Edits to an antibody Fv against an activator of Hsp90 ATPase homologue 1/2-like protein

The target is a bacterial activator of Hsp90 ATPase homologue 1/2-like C-terminal domain-containing protein.

Target sequence: MNDLSVVVSRTFSAPRTKVFEAWLDPQVLALFMQPCEGGPPATVTNNPVEGGDFEIIMRADDREIPHRGVYREINRHSRLAFTWESPFSLPDSVVTLDFKDVEGGTELTLTHVKFPSEESRDGHEGGWKGILAALMPVLAESKAA

Starting Fv, numbered sequentially along each chain: VH: QVQLVQSGAEVKKPGASVKVSCKASGYTFTDFAMHWVRQAPGQGLEWIGKISPYSGFTHFNQKFEDRATLTVDRSTSTVYMELSSLRSEDTAVYYCAKQNWFYIAYWGQGTTVTVSS VL: DIQMTQSPSSLSASVGDRVTITCRTSGNINFPVAWYQQKPGKAPKLLIYNDDRLADAVPSRFSGSGSGTDYTLTISSLQPEDFATYYCQHNFRVPSTFGGGTKVEIK

The predicted pose of the binder on its target:
Amino acid sequence: MNDLSVVVSRTFSAPRTKVFEAWLDPQVLALFMQPCEGGPPATVTNNPVEGGDFEIIMRADDREIPHRGVYREINRHSRLAFTWESPFSLPDSVVTLDFKDVEGGTELTLTHVKFPSEESRDGHEGGWKGILAALMPVLAESKAA
Amino acid sequence: QVQLVQSGAEVKKPGASVKVSCKASGYTFTDFAMHWVRQAPGQGLEWIGKISPYSGFTHFNQKFEDRATLTVDRSTSTVYMELSSLRSEDTAVYYCAKQNWFYIAYWGQGTTVTVSS
Amino acid sequence: DIQMTQSPSSLSASVGDRVTITCRTSGNINFPVAWYQQKPGKAPKLLIYNDDRLADAVPSRFSGSGSGTDYTLTISSLQPEDFATYYCQHNFRVPSTFGGGTKVEIK
């Protein structure tokens, strides 16, 4: 069913500008785009403009997992949308990030739509929760500097 | 249907080795890691390690790193756990368990290993 | 290593009671946690994955929640067949670890 989706949210103790820009900076992306802790950083290349493409090679144990996409919307500091293609997702699946000011920081809501099965949807939900968790220390480290 | 069928119970003397098999079926064997977990009588679950059936790459709990060996036979979809230099405290039920994404989804029936003099 | 501290270690409750079991991680992993049920002499069985999703054929009286360092398993109306030991688990980093278990006894 193509109506399966993931919605995950997290609040970060950082301003919207910092949380947003982490998703476009290849050096920062490499630090938090990981399915689990324990591997080397991801390899990221991107052209961060609407219509630009990206590739993120995540490393999990002994495997490299390529992820590719095209930026659909870059509404600076409020909304980012891009396609998400991997061995585990439909080629035209779409991730949307919404950034909202809240007391004490930024609420990020990630929505990912179009999955071939409940198993794929549930796996991506776990993966996105892990990625958002990995972003927390990356933002704290930059804030401290 | 995912099934994990383990080899039968073993009785061993201290200092011996044991090799437990786990035959997998009902899924693409190389897609997900296989974990090994043990449970001593009356105790909780203790993680031993995991192996990628894709490459044979392994991770271990440091406690077992010197004594445990995990291997795969892709042609039979079977994972093996060997524990050497057995002690009485190694008496436990040993489980293989299939990872699905980020959690252990399916467990074998368990293999009782008894170490006694 | 990330330690998972599970509480209580045991409890007794009556059929129909609401039961809550907690699992606290030694560091803020904020990563999906799983819960398992184990009956005596049986292999563990997955109950909850991704913090709050029910595994197949698990009754809706089971639920999970939590984030950061604090995770919970709730049984909304305890049934006689729920007598078992419950474990939480993370698989965020090596080594994967389990909570110490919570033994639920029916009064």

All structures and effects on binding described here come from computation, not experiment.

The first design combines light-chain N30->D and N50->Y, and its predicted affinity falls sharply from that of the starting Fv, the initial reference. N30 in CDR-L1 hydrogen-bonds to target R10 and lies against A133, while N50 in CDR-L2 hydrogen-bonds to D122, E125 and K129 of a target helix. The variant cannot be placed reliably on the target. A bulky tyrosine may disrupt that polar network, but the two edits are not separated.

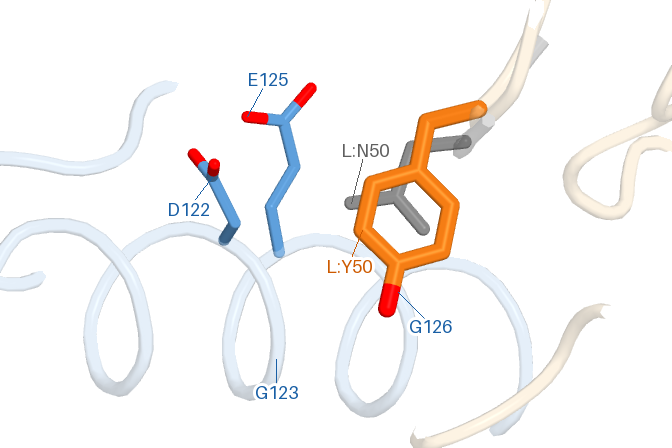
Light-chain N50->Y near target D122, G123, E125 and G126, with the old side chain gray, the new one orange and target residues blue. Dashes in these pictures mark polar contacts in a single prediction; the text follows the consensus of the predictions, so the two can differ.

Modeling suggests that, upon light-chain F92->Y, the binder gains affinity. Both rings at this CDR-L3 position rest against target E37, and both residues form a backbone-to-backbone hydrogen bond with it. The added hydroxyl has no evident partner, so the contacts do not explain the gain. This design becomes the reference.

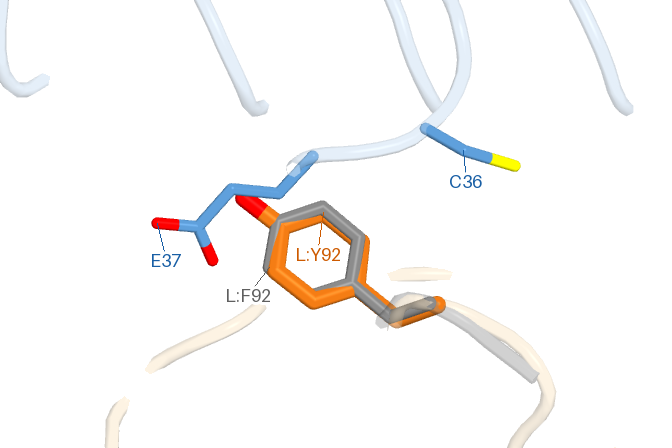
Light-chain F92->Y beside target C36 and E37.

Heavy-chain F57->G with W101->L is computed to be strongly negative for binding. In the reference, F57 in CDR-H2 lies against target D62, and W101 in CDR-H3 covers target F88, G123 and H124. No dependable bound structure emerges for the variant. Lost aromatic surface is a plausible cause, particularly since leucine spans far less than tryptophan, although neither edit is tested alone.

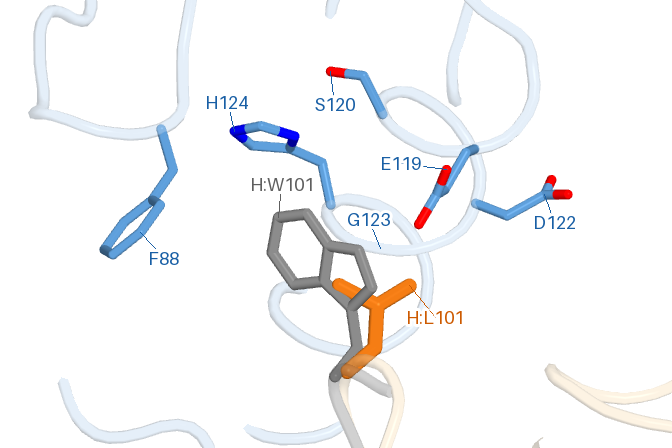
Heavy-chain W101->L, overlaid on the reference pose, near target F88, G123 and H124.

Following heavy-chain S52->N, predicted affinity decreases. This CDR-H2 serine only grazes target D62 in the reference, and asparagine brushes D61, D62 and R63 without forming a firm interaction. The larger side chain may fit less well against this loop, but such faint contacts leave the cause uncertain.

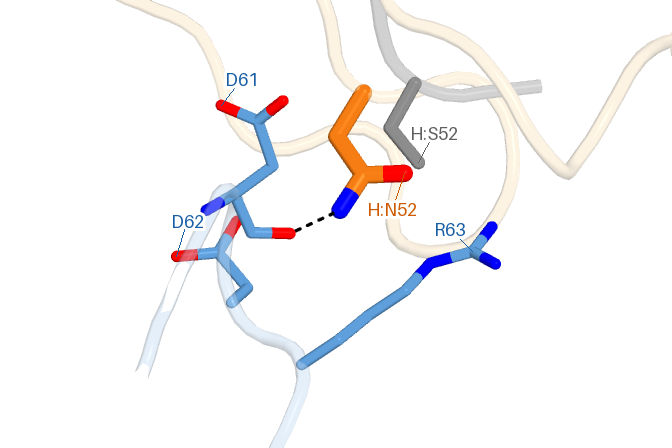
Heavy-chain S52->N beside target D61, D62 and R63.

Modeling suggests that, upon light-chain Y92->N, the binder roughly retains its affinity. Asparagine keeps the backbone hydrogen bond to target E37 but gives up the ring's contact with it, and light-chain F31 loses contact with target C36 and G130. In this reference the ring seems to add little to a bond that needs no particular side chain. The reference keeps Y92.

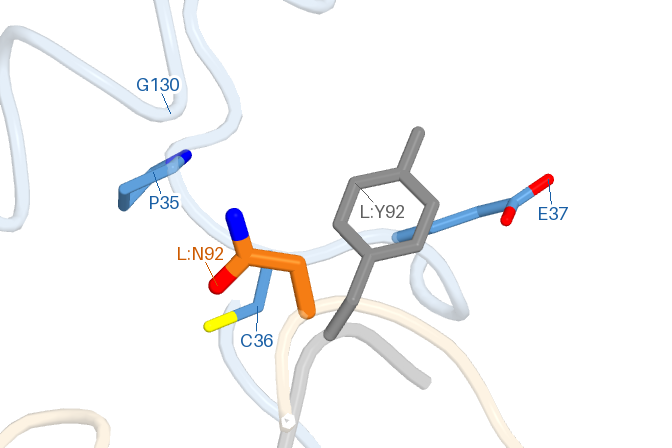
Light-chain Y92->N near target P35, C36, E37 and G130.

Light-chain N30->D with V94->I is computed to be strongly positive for binding. N30 simply rests against target R10, whereas D30 also forms a salt bridge, a natural pairing for arginine. V94 in CDR-L3 has no persistent contact, whereas the backbone of I94 hydrogen-bonds to target E37.

The surrounding interface also shifts. Light-chain F31 and Y92 gain contact with target A133 and P35, respectively, and heavy-chain H59 meets target G38. Heavy-chain K50 loses its salt bridge to target D61, and heavy-chain S55 and F57 no longer press against D62. The gain cannot be divided between the edits, but it points to N50->Y as the likelier problem in the first design. Both edits enter the reference.

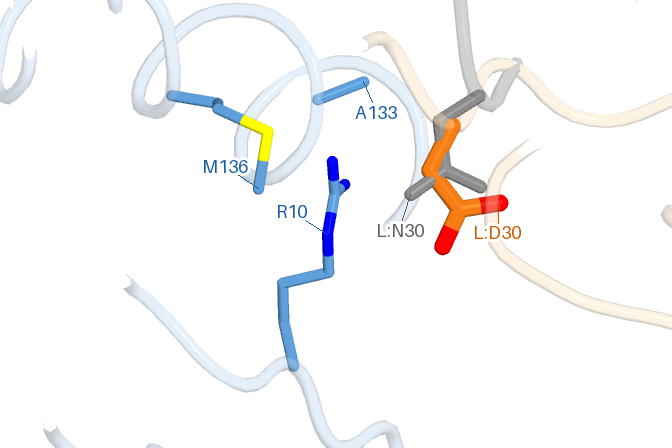
Light-chain N30->D near target R10, A133 and M136.

Following light-chain P32->Y, predicted affinity drops steeply. The CDR-L1 proline sits against target K129, and the tyrosine variant has no well-defined binding mode. A large ring probably lacks room against this helix, and removing proline may also loosen the binder's loop.

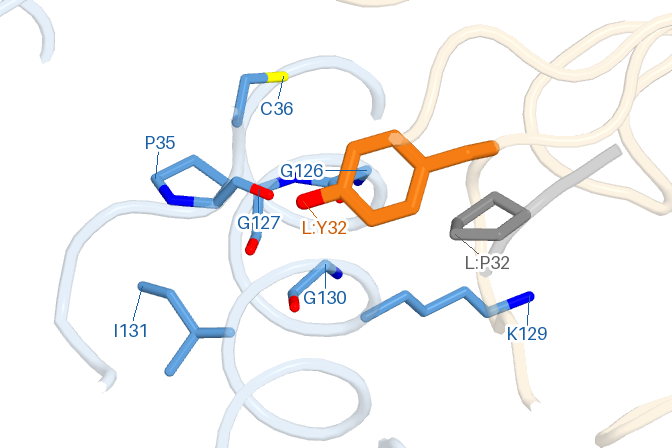
Light-chain P32->Y, overlaid on the reference pose, near target G126, K129 and G130.

Modeling suggests that, upon heavy-chain F57->K, affinity stays about the same. The phenylalanine, now lying against target D61, gives way to a lysine that forms a salt bridge with target D62 and a hydrogen bond to the G38 backbone. Heavy-chain H59 meanwhile loses its hydrogen bond to D61. A positive charge suits this acidic loop, but gains and losses appear to cancel, and the reference keeps F57.

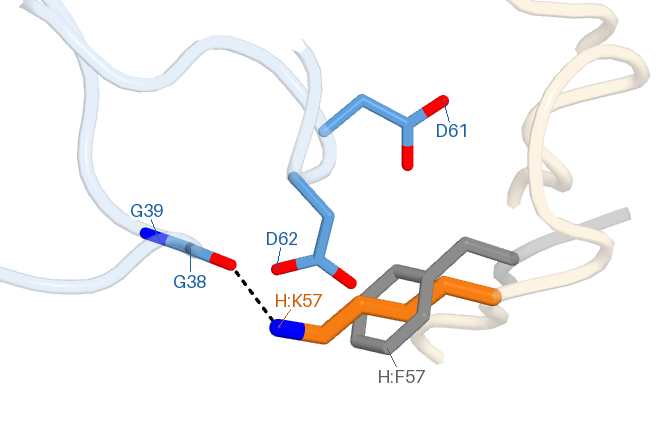
Heavy-chain F57->K near target G38, D61 and D62.

Light-chain N50->D is computed to be strongly negative for binding. Asparagine hydrogen-bonds to target E125 and the D122 backbone, and through its own backbone to K129. With aspartate, the model finds no convincing complex. The two side chains are similar in size, so the likely cause is the exchange of a hydrogen-bond donor for a negative charge beside two acidic target residues.

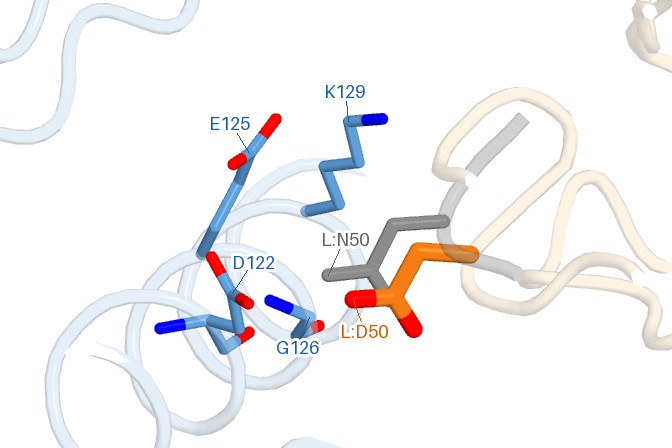
Light-chain N50->D near target D122, E125, G126 and K129.

Following light-chain Y92->R, predicted affinity decreases sharply. In the current reference, the tyrosine nestles against target P35, C36, G126 and G130 and hydrogen-bonds to the backbones of E37 and G126. Arginine merely leans on E37. Heavy-chain H59 also loses its contacts with target G38 and D61, and light-chain F31 leaves target A133. A flexible, charged side chain appears to be a poor substitute for a flat ring on this largely uncharged surface.

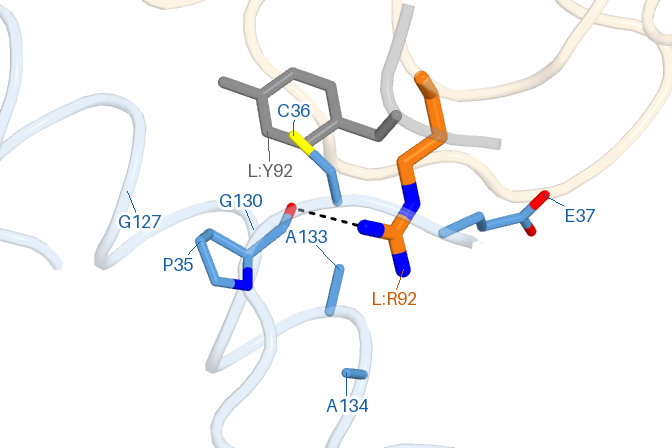
Light-chain Y92->R near target P35, C36, E37 and G130.

Modeling suggests that, upon light-chain D30->S and R53->P, the binder loses much of its affinity. D30 forms a salt bridge with target R10, and R53 in CDR-L2 forms salt bridges with target D122 and E125, despite the nearby positive charge of R121. The variant's position on the target is unresolved. Neither replacement can preserve these charge pairs, and proline may distort the loop, but the share of each edit is unknown.

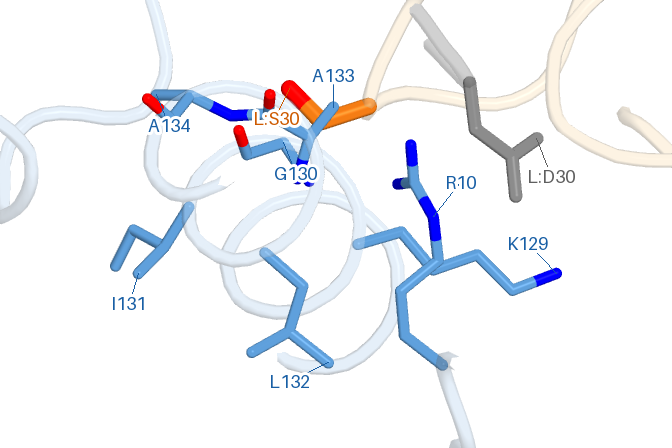
Light-chain D30->S, overlaid on the reference pose, near target R10, K129 and A133.

Light-chain Y92->N, now in the reference carrying D30 and I94, is computed to be strongly negative for binding. Asparagine keeps only the backbone hydrogen bond to target E37. Heavy-chain H59 loses its hydrogen bond to target D61, and light-chain R93 loses its bond to the target P35 backbone. The same edit is neutral in the earlier reference, where the ring engages only E37. Tyrosine therefore seems to matter once it is seated between the target's P35 loop and G126 helix.

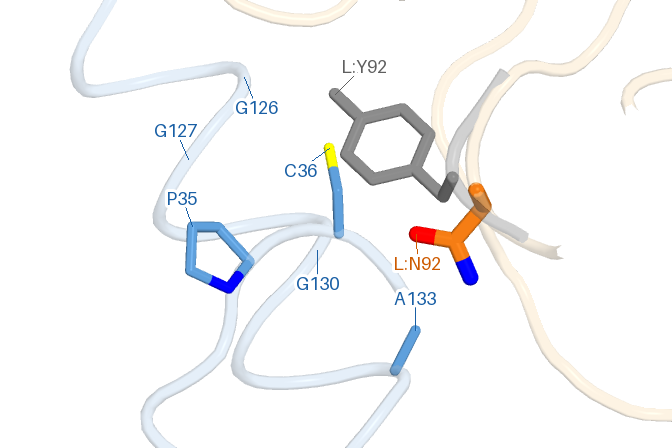
Light-chain Y92->N near target P35, C36, G126 and G130.

Following heavy-chain S55->Q, predicted affinity increases. The CDR-H2 serine hydrogen-bonds to target D62. Glutamine lies against D62, bonds to its backbone and also engages it through its own backbone. Nearby, heavy-chain K50 regains its salt bridge to target D61, while heavy-chain S52 hydrogen-bonds to D62 and Y54 settles against it. The longer polar side chain appears to draw CDR-H2 more closely around the acidic loop, and this design becomes the reference.

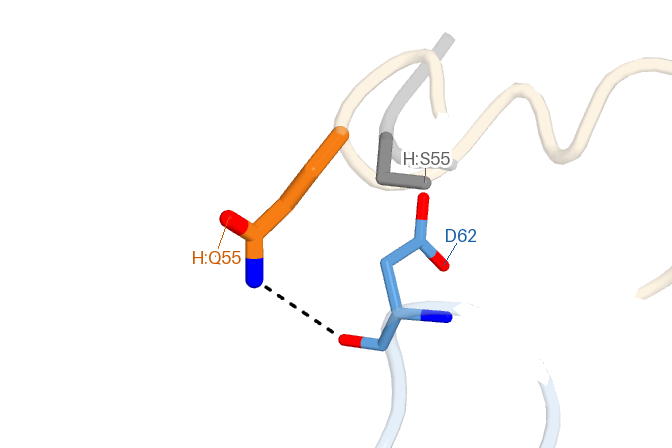
Heavy-chain S55->Q beside target D62.

Modeling suggests that, upon light-chain R93->L, the binder suffers a large loss of affinity. This CDR-L3 arginine hydrogen-bonds to the backbone of target P35 and runs alongside E37. The leucine variant yields no trustworthy bound arrangement. Leucine offers neither a side-chain hydrogen-bond donor nor a positive charge near the glutamate, which may account for the loss.

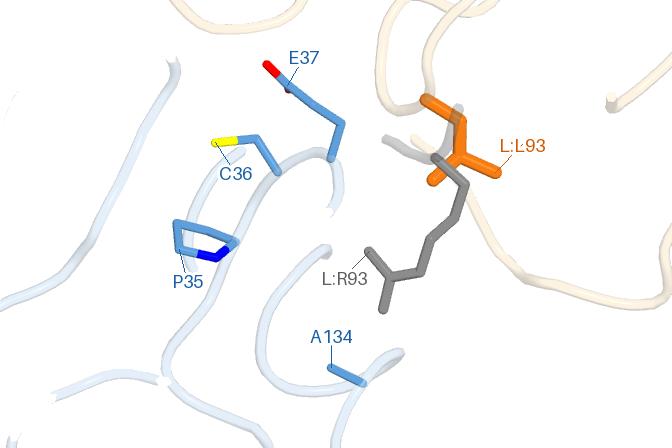
Light-chain R93->L near target P35, C36, E37 and A134.

Light-chain F31->K with N50->D is computed to be strongly negative for binding. F31 in CDR-L1 covers target G130 and A133, small residues that suit a nonpolar ring, and N50 holds its hydrogen bonds to target D122, E125 and K129. The variant cannot be positioned with confidence. Because N50->D alone is already very damaging in the predictions, the effect of the lysine remains unknown.

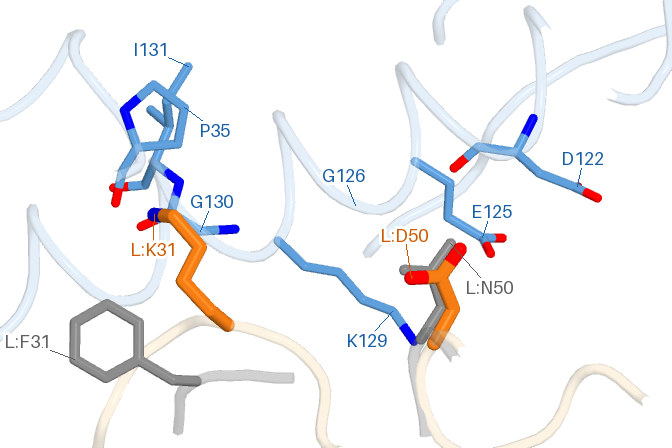
Light-chain F31->K and N50->D, overlaid on the reference pose, near target D122, E125, K129 and G130.

Following light-chain Y92->R in the reference carrying heavy-chain Q55, predicted affinity again falls steeply. This time R92 and the neighboring light-chain R93 both form salt bridges with target E37. However, the tyrosine's contacts with target P35, C36, G126 and G130 disappear, as do its hydrogen bonds and the contacts of heavy-chain H59 with target G38 and D61. Exposed charge pairs apparently cannot make up for a well-seated ring.

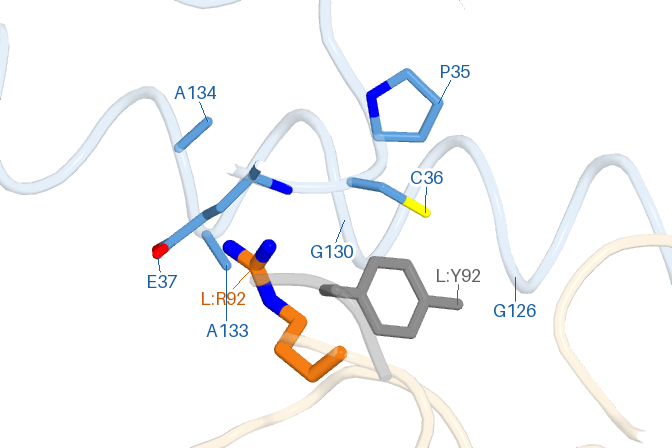
Light-chain Y92->R near target P35, C36, E37, G126 and G130.

The best design carries heavy-chain S55->Q and light-chain N30->D, F92->Y and V94->I. Its interface is modeled with confidence, and its predicted binding is far better than that of the starting Fv.

Final sequence: VH: QVQLVQSGAEVKKPGASVKVSCKASGYTFTDFAMHWVRQAPGQGLEWIGKISPYQGFTHFNQKFEDRATLTVDRSTSTVYMELSSLRSEDTAVYYCAKQNWFYIAYWGQGTTVTVSS VL: DIQMTQSPSSLSASVGDRVTITCRTSGNIDFPVAWYQQKPGKAPKLLIYNDDRLADAVPSRFSGSGSGTDYTLTISSLQPEDFATYYCQHNYRIPSTFGGGTKVEIK

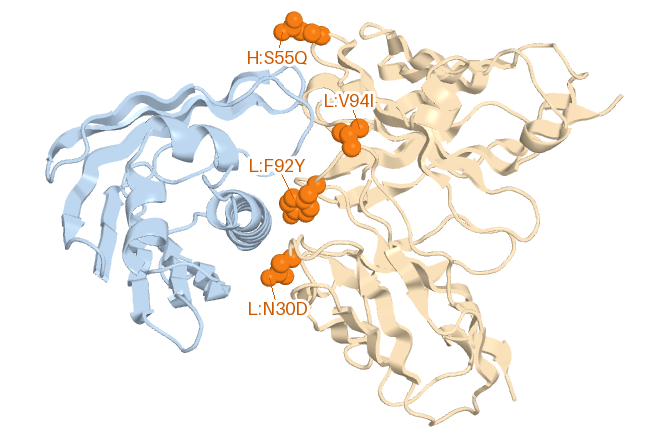
The final complex, with the target pale blue, the binder pale orange and the side chains that differ from the start as orange spheres.

For this target, the predictions favor aromatic side chains over the surface formed by its P35 and C36 and the small helical residues from G123 to A133. Light-chain Y92 has the most direct support, while light-chain F31 and heavy-chain W101 and F102 are supported mainly by their modeled contacts. Along the same helix, light-chain position 32 favors compact proline and light-chain position 50 a neutral amide.

Around this center, the predictions favor matched charges and hydrogen bonds. Light-chain D30, beneficial together with I94, faces target R10, and light-chain D51 faces K129. Light-chain R53 pairs with target D122 and E125, and light-chain R93 engages P35 and E37. The target's D61 and D62 loop is best met by heavy-chain K50, H59, a small S52 and a longer polar Q55, with either phenylalanine or lysine tolerated at heavy-chain position 57.

The predictions disfavor tyrosine at light-chain position 32, negative charge at light-chain position 50, leucine in place of light-chain R93 and asparagine in place of heavy-chain S52. They also disfavor giving up the seated light-chain Y92 ring, even in exchange for new salt bridges.